Supplementary note: residue substitutions in a three-helix minibinder against the N-terminal domain of DsbD

The target is the N-terminal domain of the thiol:disulfide interchange protein DsbD from an Acidobacteriota bacterium. In well-studied bacteria, this domain passes reducing power to partner proteins in the periplasm. The binder is a 93-residue helical minibinder. All structures and outcomes described here are computed by a structure prediction model, and none has been tested at the bench.

Target sequence: MAAVGLCGVLTSRAQGQTLAPKPGSLRHISVEPGQSAPDVAPGATLTLFAEVTPAAGVHVYAPGAKAFDFIPVSIVLTPNASISAGNPRFPPAQTSPPGALDEKVPIYGKAFRISQPVLVRPTVKRGEVLTISGTVNYQACDDRLCYPPSSVPVHWTVSVK
Starting binder sequence: DEEDEDDESREELIEEMKRQLEEYFEEFERRYYRPHRDDPEAQEYYEKFEEMIEEYMEMLDGGNAKRFNMERFKRNYRNFVRAFIRAMRRKRR

Folding the sequences together gives this model.
Amino acid sequence: MAAVGLCGVLTSRAQGQTLAPKPGSLRHISVEPGQSAPDVAPGATLTLFAEVTPAAGVHVYAPGAKAFDFIPVSIVLTPNASISAGNPRFPPAQTSPPGALDEKVPIYGKAFRISQPVLVRPTVKRGEVLTISGTVNYQACDDRLCYPPSSVPVHWTVSVK
Amino acid sequence: DEEDEDDESREELIEEMKRQLEEYFEEFERRYYRPHRDDPEAQEYYEKFEEMIEEYMEMLDGGNAKRFNMERFKRNYRNFVRAFIRAMRRKRR
């Protein structure tokens, strides 16, 4: 439960029914899972996709933004004995909007795809269904302020054949 | 064994960070927003700032407090106030 002082300042309208917090990670981007194929053979590689859509008027920082006190978007898979994660790939970024102090800040202001290759270990048996989990970590800003860093859980279901 | 003392210190740190966030919210409202409280654009800034503070409070109350960085918040706040001041000056001209 939040501190009484903050509730008193922020809830002058209604205190009893609007106090349930919204998940912060879903307010500013959405992420849809995808994959390069529905099936994969043991020992073969499959590419997982995270289709990220910033909310209207919102951007996220692309890889390479660390030098500017920003938290760039990243993807991290939950450890899974059945797979070996490759290096994720990110599409080319755009520059920050006009009026920014740093014209070279890489951002994504429109939908983009993260590509996450995974090697399915040869010891995984045909017929198994793998549940692969991960998070997309990000920090969103609009033209007025930046929201706290957050993350979106993502899940993929992969048939091994 | 001694990890219980570390938990109490962490809770005290979180409460101090929440107190500082409340101070920044009160400073913005009193010092910068209040003279413009009847301006619809100023009201939009205030609502956005309030939303951002609520998200930070949720972060501190949840399991994500480790991601909070007060120095990064202070820079975010300074940039926000600067943008607000610029927006209000344009309306007087």

The modelled site combines three parts of the target: an N-terminal stretch with Leu6, Arg27 and His28, a loop around Asp69 and Ile71, and a segment from Asp142 to Pro148 that includes Cys146. The surface is mixed, with charged Arg27, Asp142 and Arg144 beside nonpolar Leu145 and Pro148. In the starting design, binder helix 2 supplies most contacts, helix 3 reaches the Asp69 loop and Cys146, and helix 1 touches Leu6, Val9 and Leu10. Each trial below is compared with the parent, the best design so far.

Trial 1 combines p.Glu44Asp + p.Glu51His + p.Arg75Met. In the parent, binder Glu44 and Glu51 on helix 2 form salt bridges with target Arg144 and Arg27, and Arg75 on helix 3 pairs with target Asp69. Seemingly, the triple variant's predicted affinity for the target, compared with that of the parent, is lower, so the parent stays. Asp44 keeps its salt bridge, but His51 only grazes Leu26 and Met75 now rests on Phe68. The loss of two charge pairs is a likely reason.

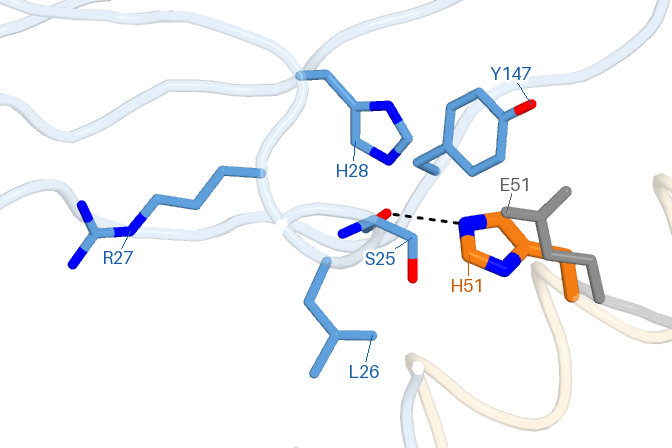
Close-up of p.Glu51His, with the old side chain gray, the new one orange, and target residues Ser25, Leu26, Arg27, His28 and Tyr147 blue. The close-ups each come from a single predicted structure, whose polar contacts are dashed; a bond that most other predictions lack is treated as absent in the text.

Trial 2 combines p.Met57Val + p.Asp61Trp + p.Phe80Trp. Met57 on helix 2 covers target Leu6, Asp61 has no steady contact, and Phe80 on helix 3 sits against target Leu145. The predicted outcome of the three substitutions is a loss of binding to the target, and the parent is retained. Trp80 touches both Arg144 and Leu145, and Trp61 reaches Thr18, but Val57 loses Leu6. The pose also shifts, costing the Glu44 salt bridge and the contacts of Phe25 and Glu50 with Leu10. These losses may outweigh the added aromatic surface.

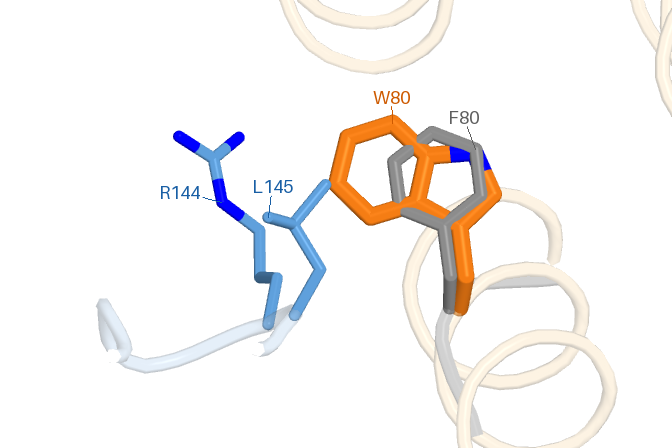
Close-up of p.Phe80Trp near target Arg144 and Leu145, with the old binder laid onto the new pose.

Trial 3 combines p.Lys48Gln + p.Arg72Gln. Lys48 on helix 2 forms a salt bridge with target Asp142 and a hydrogen bond with Tyr147, while Arg72 on helix 3 lies against Ile71. Probably, the pair leaves the binder binding the target more tightly, as far as the model can tell, and the double variant becomes the parent. Gln48 hydrogen-bonds to Asp142, Arg144 and Tyr147, and Gln72 to Gln139 and the backbone of Asp69. An uncharged polar side chain plausibly suits a surface where acidic and basic groups sit side by side.

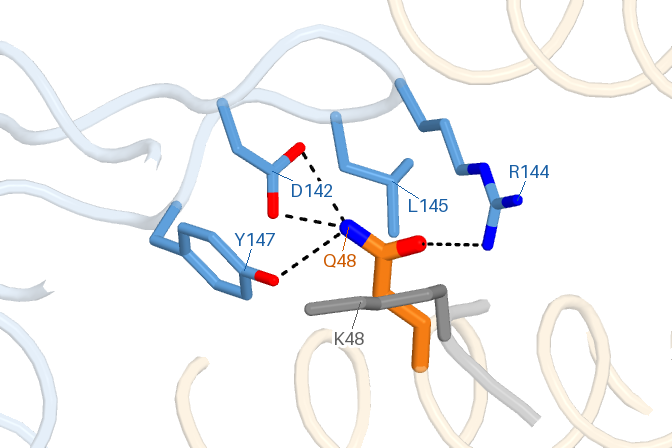
Close-up of p.Lys48Gln with target residues Asp142, Arg144, Leu145 and Tyr147.

Trial 4 combines p.Met52Ala + p.Asn64Leu + p.Asn76Ser. Met52 on helix 2 contacts target Leu145 and Tyr147, Asn64 in the loop before helix 3 touches nothing steadily, and Asn76 on helix 3 hydrogen-bonds to the backbone of Cys146. Seemingly, the triple variant's predicted affinity for the target, compared with that of the parent, is higher, and it becomes the new parent. Ala52 and Ser76 keep the main contacts of the residues they replace. Phe49 now meets Leu145, and Tyr56 gains Tyr147 and a hydrogen bond to the Cys146 backbone. The smaller Ala52 may leave room for these neighbors, though the trial does not separate the three changes.

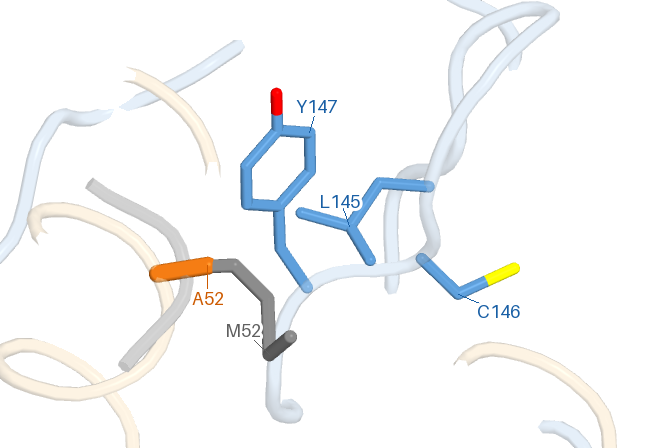
Close-up of p.Met52Ala with target residues Leu145, Cys146 and Tyr147.

Trial 5 combines p.Gln72His + p.Phe80Ala. Gln72 holds its hydrogen bonds to Gln139 and the Asp69 backbone, and Phe80 covers Arg144 and Leu145. The predicted outcome of the pair is a large loss of binding to the target, and the parent stays. His72 touches Phe70 and Cys146 without those hydrogen bonds, and Ala80 hardly reaches its old partners. Lost polar contacts and lost aromatic bulk could both contribute.

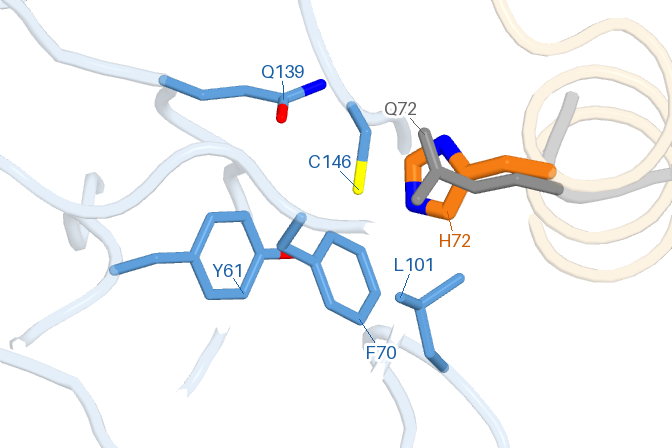
Close-up of p.Gln72His with target residues Tyr61, Phe70, Leu101, Gln139 and Cys146, the old binder laid onto the new pose.

Trial 6 combines p.Glu54Phe + p.Glu58Thr, both on helix 2. In the parent, Glu54 has no steady contact and Glu58 merely brushes target Gly24. Probably, the pair leaves the binder binding the target just as tightly, by the model's estimate, and the parent is kept. Phe54 gains Leu26, while Thr58 makes only a marginal contact with it. One added nonpolar contact at the edge appears to count for little.

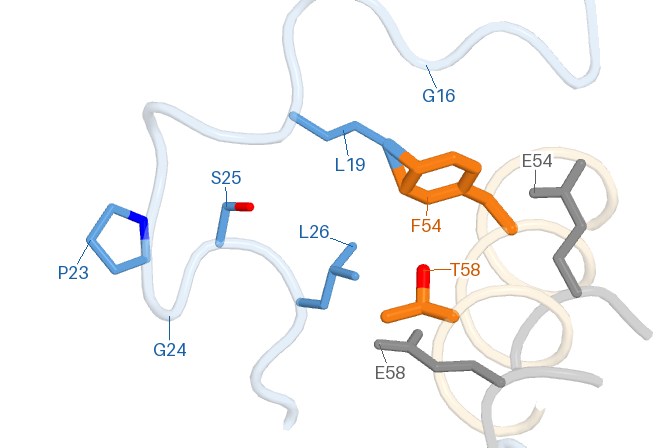
Close-up of p.Glu54Phe and p.Glu58Thr with target residues Gly16, Leu19, Pro23, Gly24, Ser25 and Leu26.

Trial 7 combines p.Phe49Trp + p.Ala52Ile. Phe49 lies on target Leu145, and Ala52 touches Leu145 and Tyr147. Seemingly, the double variant's predicted affinity for the target, compared with that of the parent, is lower, and the parent stays. Ile52 keeps both contacts, but Trp49 has no steady one. The larger side chains may fit poorly in this close-packed stretch.

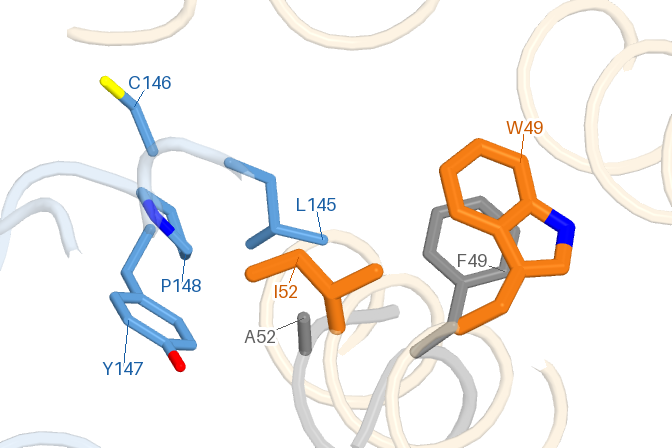
Close-up of p.Ala52Ile and p.Phe49Trp with target residues Leu145, Cys146, Tyr147 and Pro148.

Trial 8 combines p.Glu55Trp + p.Asn69His. Glu55 on helix 2 hydrogen-bonds to target His28 and also touches Pro148, while Asn69 in the loop barely meets Asp69. The predicted outcome of the pair is a large loss of binding to the target, and the parent is retained. Trp55 covers Gly24, His28, Tyr147 and Pro148, yet the hydrogen bond is gone, as are Ala52's contact with Leu145 and Met59's with Pro149. Broad aromatic contact seems not to replace the acid's polar one.

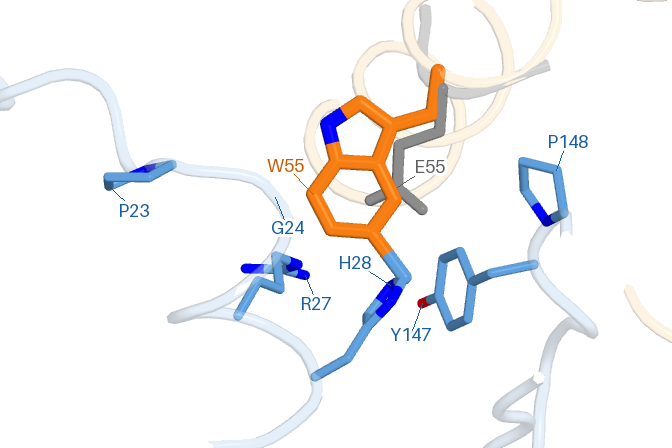
Close-up of p.Glu55Trp with target residues Pro23, Gly24, Arg27, His28, Tyr147 and Pro148, the old binder laid onto the new pose.

Trial 9 combines p.Gln72Met + p.Arg75Leu + p.Phe80Ser, all on helix 3. Gln72 and Phe80 make the contacts described in trial 5, and Arg75 only skims Phe68 and Asp69. Probably, the three substitutions leave the binder binding the target much less tightly, according to the prediction, and the parent stays. The model does not settle on a reliable complex, so no new contacts can be read. Met72 cannot replace the glutamine's hydrogen bonds, and Ser80 lacks the aromatic ring, which may explain part of the loss.

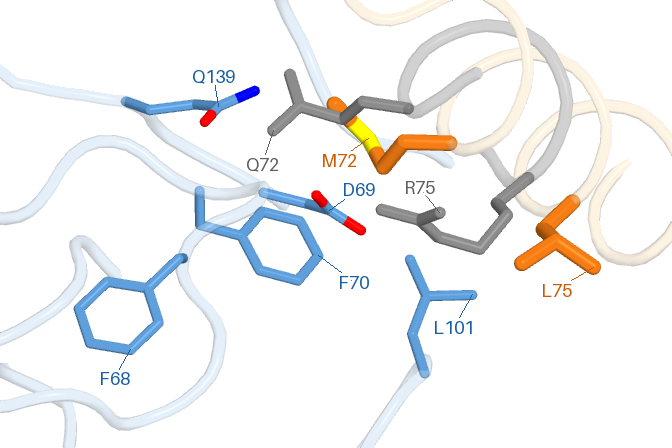
Close-up of p.Gln72Met and p.Arg75Leu with target residues Phe68, Asp69, Phe70, Leu101 and Gln139.

Trial 10 combines p.Tyr45Trp + p.Tyr56Ile, both on helix 2. Tyr45 rests on target Arg144, and Tyr56 touches Tyr147 and Pro148 while hydrogen-bonding to the Cys146 backbone. Seemingly, the double variant's predicted affinity for the target, compared with that of the parent, is lower, and the parent is kept. Trp45 retains Arg144, but Ile56 keeps only Pro148. Isoleucine has neither ring nor hydroxyl, a likely cause of the missing contacts.

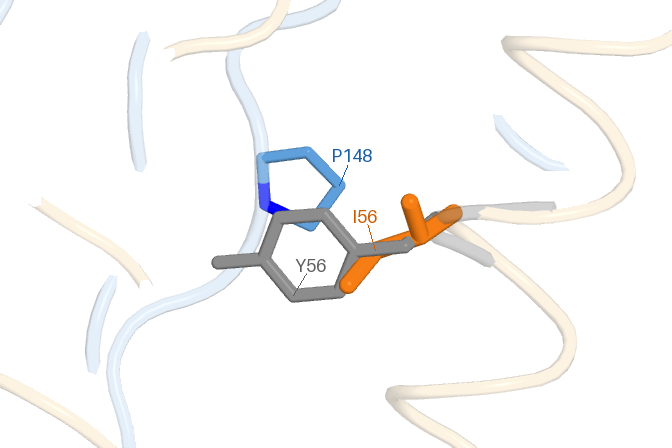
Close-up of p.Tyr56Ile with target residue Pro148, the old binder laid onto the new pose.

Trial 11 combines p.Tyr56Ala + p.Arg75Phe. The parent's Tyr56 and Arg75 make the contacts already given. The predicted outcome of the pair is a large loss of binding to the target, and the parent stays. Again the model yields no dependable complex from which to read contacts. Alanine removes the ring and hydroxyl of Tyr56, which may matter here, but the share due to Phe75 is unknown.

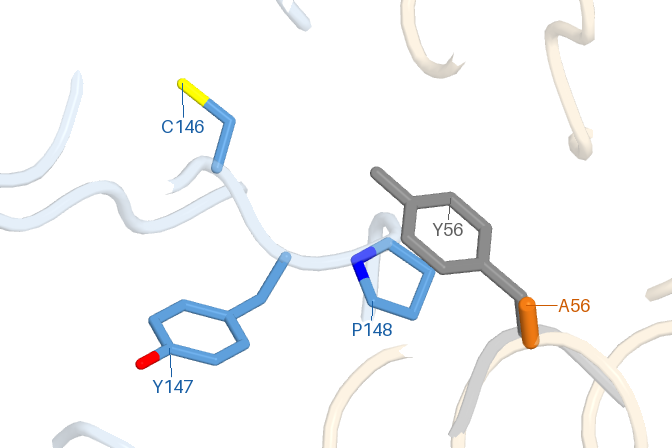
Close-up of p.Tyr56Ala with target residues Cys146, Tyr147 and Pro148, the variant laid onto the earlier design's pose.

Trial 12 combines p.Glu55Met + p.Phe80His. Glu55 bonds to His28, and Phe80 covers Arg144 and Leu145. Probably, the pair leaves the binder binding the target less tightly, in the model's view, and the parent is retained. Met55 touches His28, Tyr147 and Pro148 but makes no hydrogen bond, and His80 keeps only Leu145. New hydrogen bonds from Asn79 to the backbone of Asp143 and Arg144 do not appear to compensate for the lost contacts.

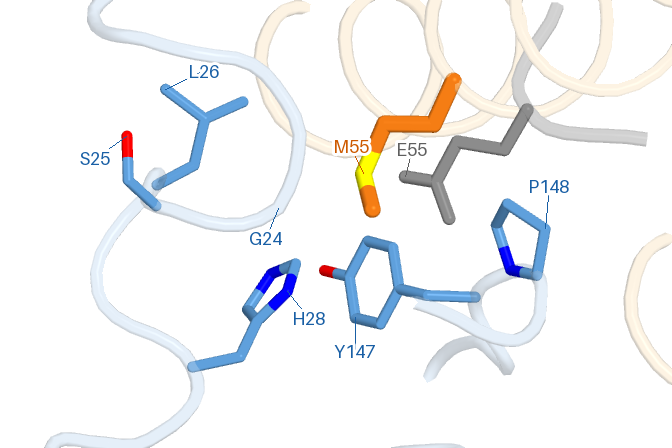
Close-up of p.Glu55Met with target residues Gly24, Ser25, Leu26, His28, Tyr147 and Pro148.

Trial 13 combines p.Tyr45Phe + p.Ala83Leu. Tyr45 lies against target Arg144, and Ala83, late in helix 3, has no steady contact. Seemingly, the double variant's predicted affinity for the target, compared with that of the parent, is higher, and it becomes the new parent. Phe45 keeps Arg144, and Leu83 now touches it too. The extra nonpolar contact with the long arginine side chain is a plausible reason.

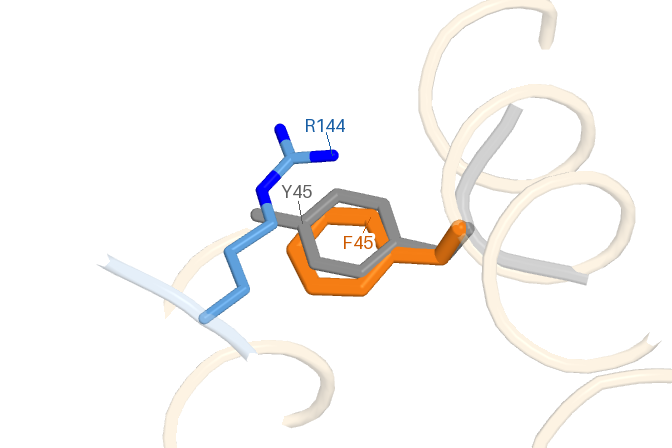
Close-up of p.Tyr45Phe with target residue Arg144, the old binder laid onto the new pose.

Trial 14 combines p.Glu8Gly + p.Arg67Leu. Glu8 on helix 1 is away from the target, and Arg67 in the loop touches target Pro149. The predicted outcome of the pair is no real change in binding to the target, and the parent stays. Leu67 still meets Pro149, and Gly8 touches nothing, in keeping with the flat result.

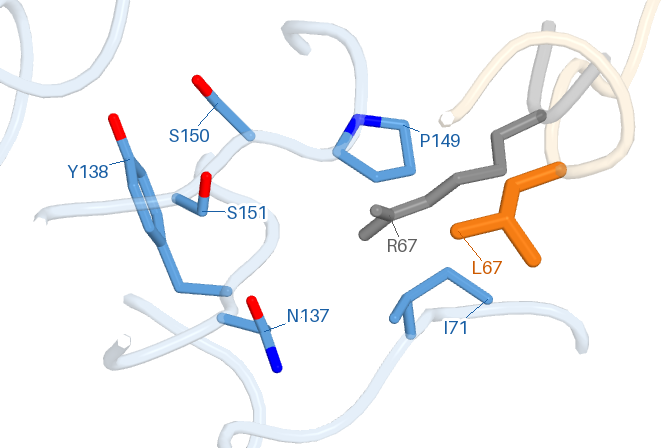
Close-up of p.Arg67Leu with target residues Ile71, Asn137, Tyr138, Pro149, Ser150 and Ser151.

Trial 15 combines p.Glu5Leu + p.His36Tyr + p.Arg67Leu. Glu5 and His36 lack steady contacts, and Arg67 touches Pro149. Probably, the three substitutions leave the binder binding the target just as tightly, by prediction, and the parent is kept. Leu67 adds Ile71 to Pro149, while Glu55 loses a salt bridge with Arg27. The small gain and the loss may offset each other.

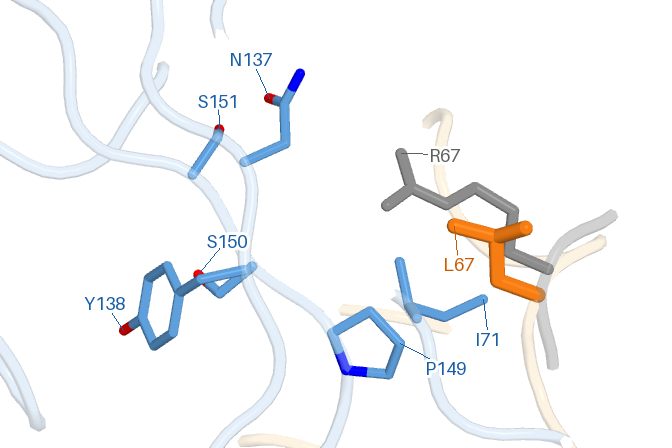
Close-up of p.Arg67Leu, in the variant that also carries p.Glu5Leu and p.His36Tyr, with target residues Ile71, Asn137, Tyr138, Pro149, Ser150 and Ser151.

The best design overall is the one from trial 13, predicted to bind far better than the starting design. It carries p.Tyr45Phe, p.Lys48Gln, p.Met52Ala, p.Asn64Leu, p.Arg72Gln, p.Asn76Ser and p.Ala83Leu.

Final binder sequence: DEEDEDDESREELIEEMKRQLEEYFEEFERRYYRPHRDDPEAQEFYEQFEEAIEEYMEMLDGGLAKRFNMEQFKRSYRNFVRLFIRAMRRKRR

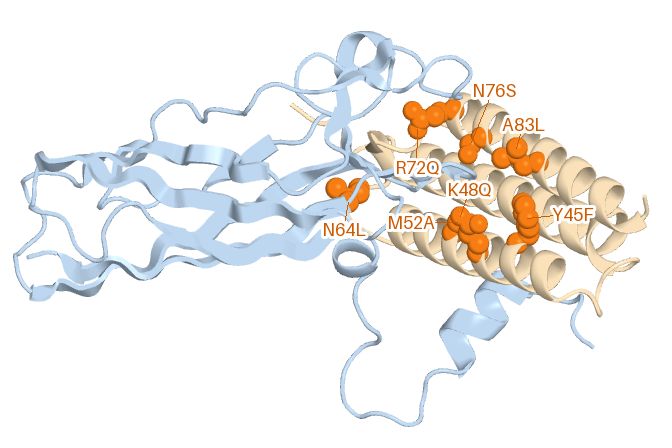
The whole final complex, target pale blue and binder pale orange, with the side chains that differ from the start shown as orange spheres.

Overall, the predictions favor a binder whose helix 2 and helix 3 close over the target's Asp142 to Pro149 segment. Aromatic side chains suit positions 45, 49, 56 and 80: Phe45 and Phe80 cover Arg144, Phe49 and Phe80 meet Leu145, and Tyr56 adds a hydrogen bond to the Cys146 backbone. Size still matters, since tryptophan at 49 or 80 appears only in weaker variants. Position 52 favors a small residue, and Leu83 adds nonpolar contact with Arg144.

Polar needs are equally specific. Uncharged glutamine suits positions 48 and 72, near Asp142 and Asp69, and Ser76 is enough to reach the Cys146 backbone. An acid is favored at 55, beside Arg27 and His28, where both tryptophan and methionine accompany losses. What to avoid, on these predictions, is trading such polar contacts for nonpolar bulk, or trimming the aromatic residues at 56 and 80. Replacing Arg75 also accompanies a loss each time, though its contacts in the later parents are too slight to explain why. Position 67 tolerates arginine or leucine, and positions 54 and 58 tolerate change. Because every trial joins several substitutions, these single-position preferences remain inferences.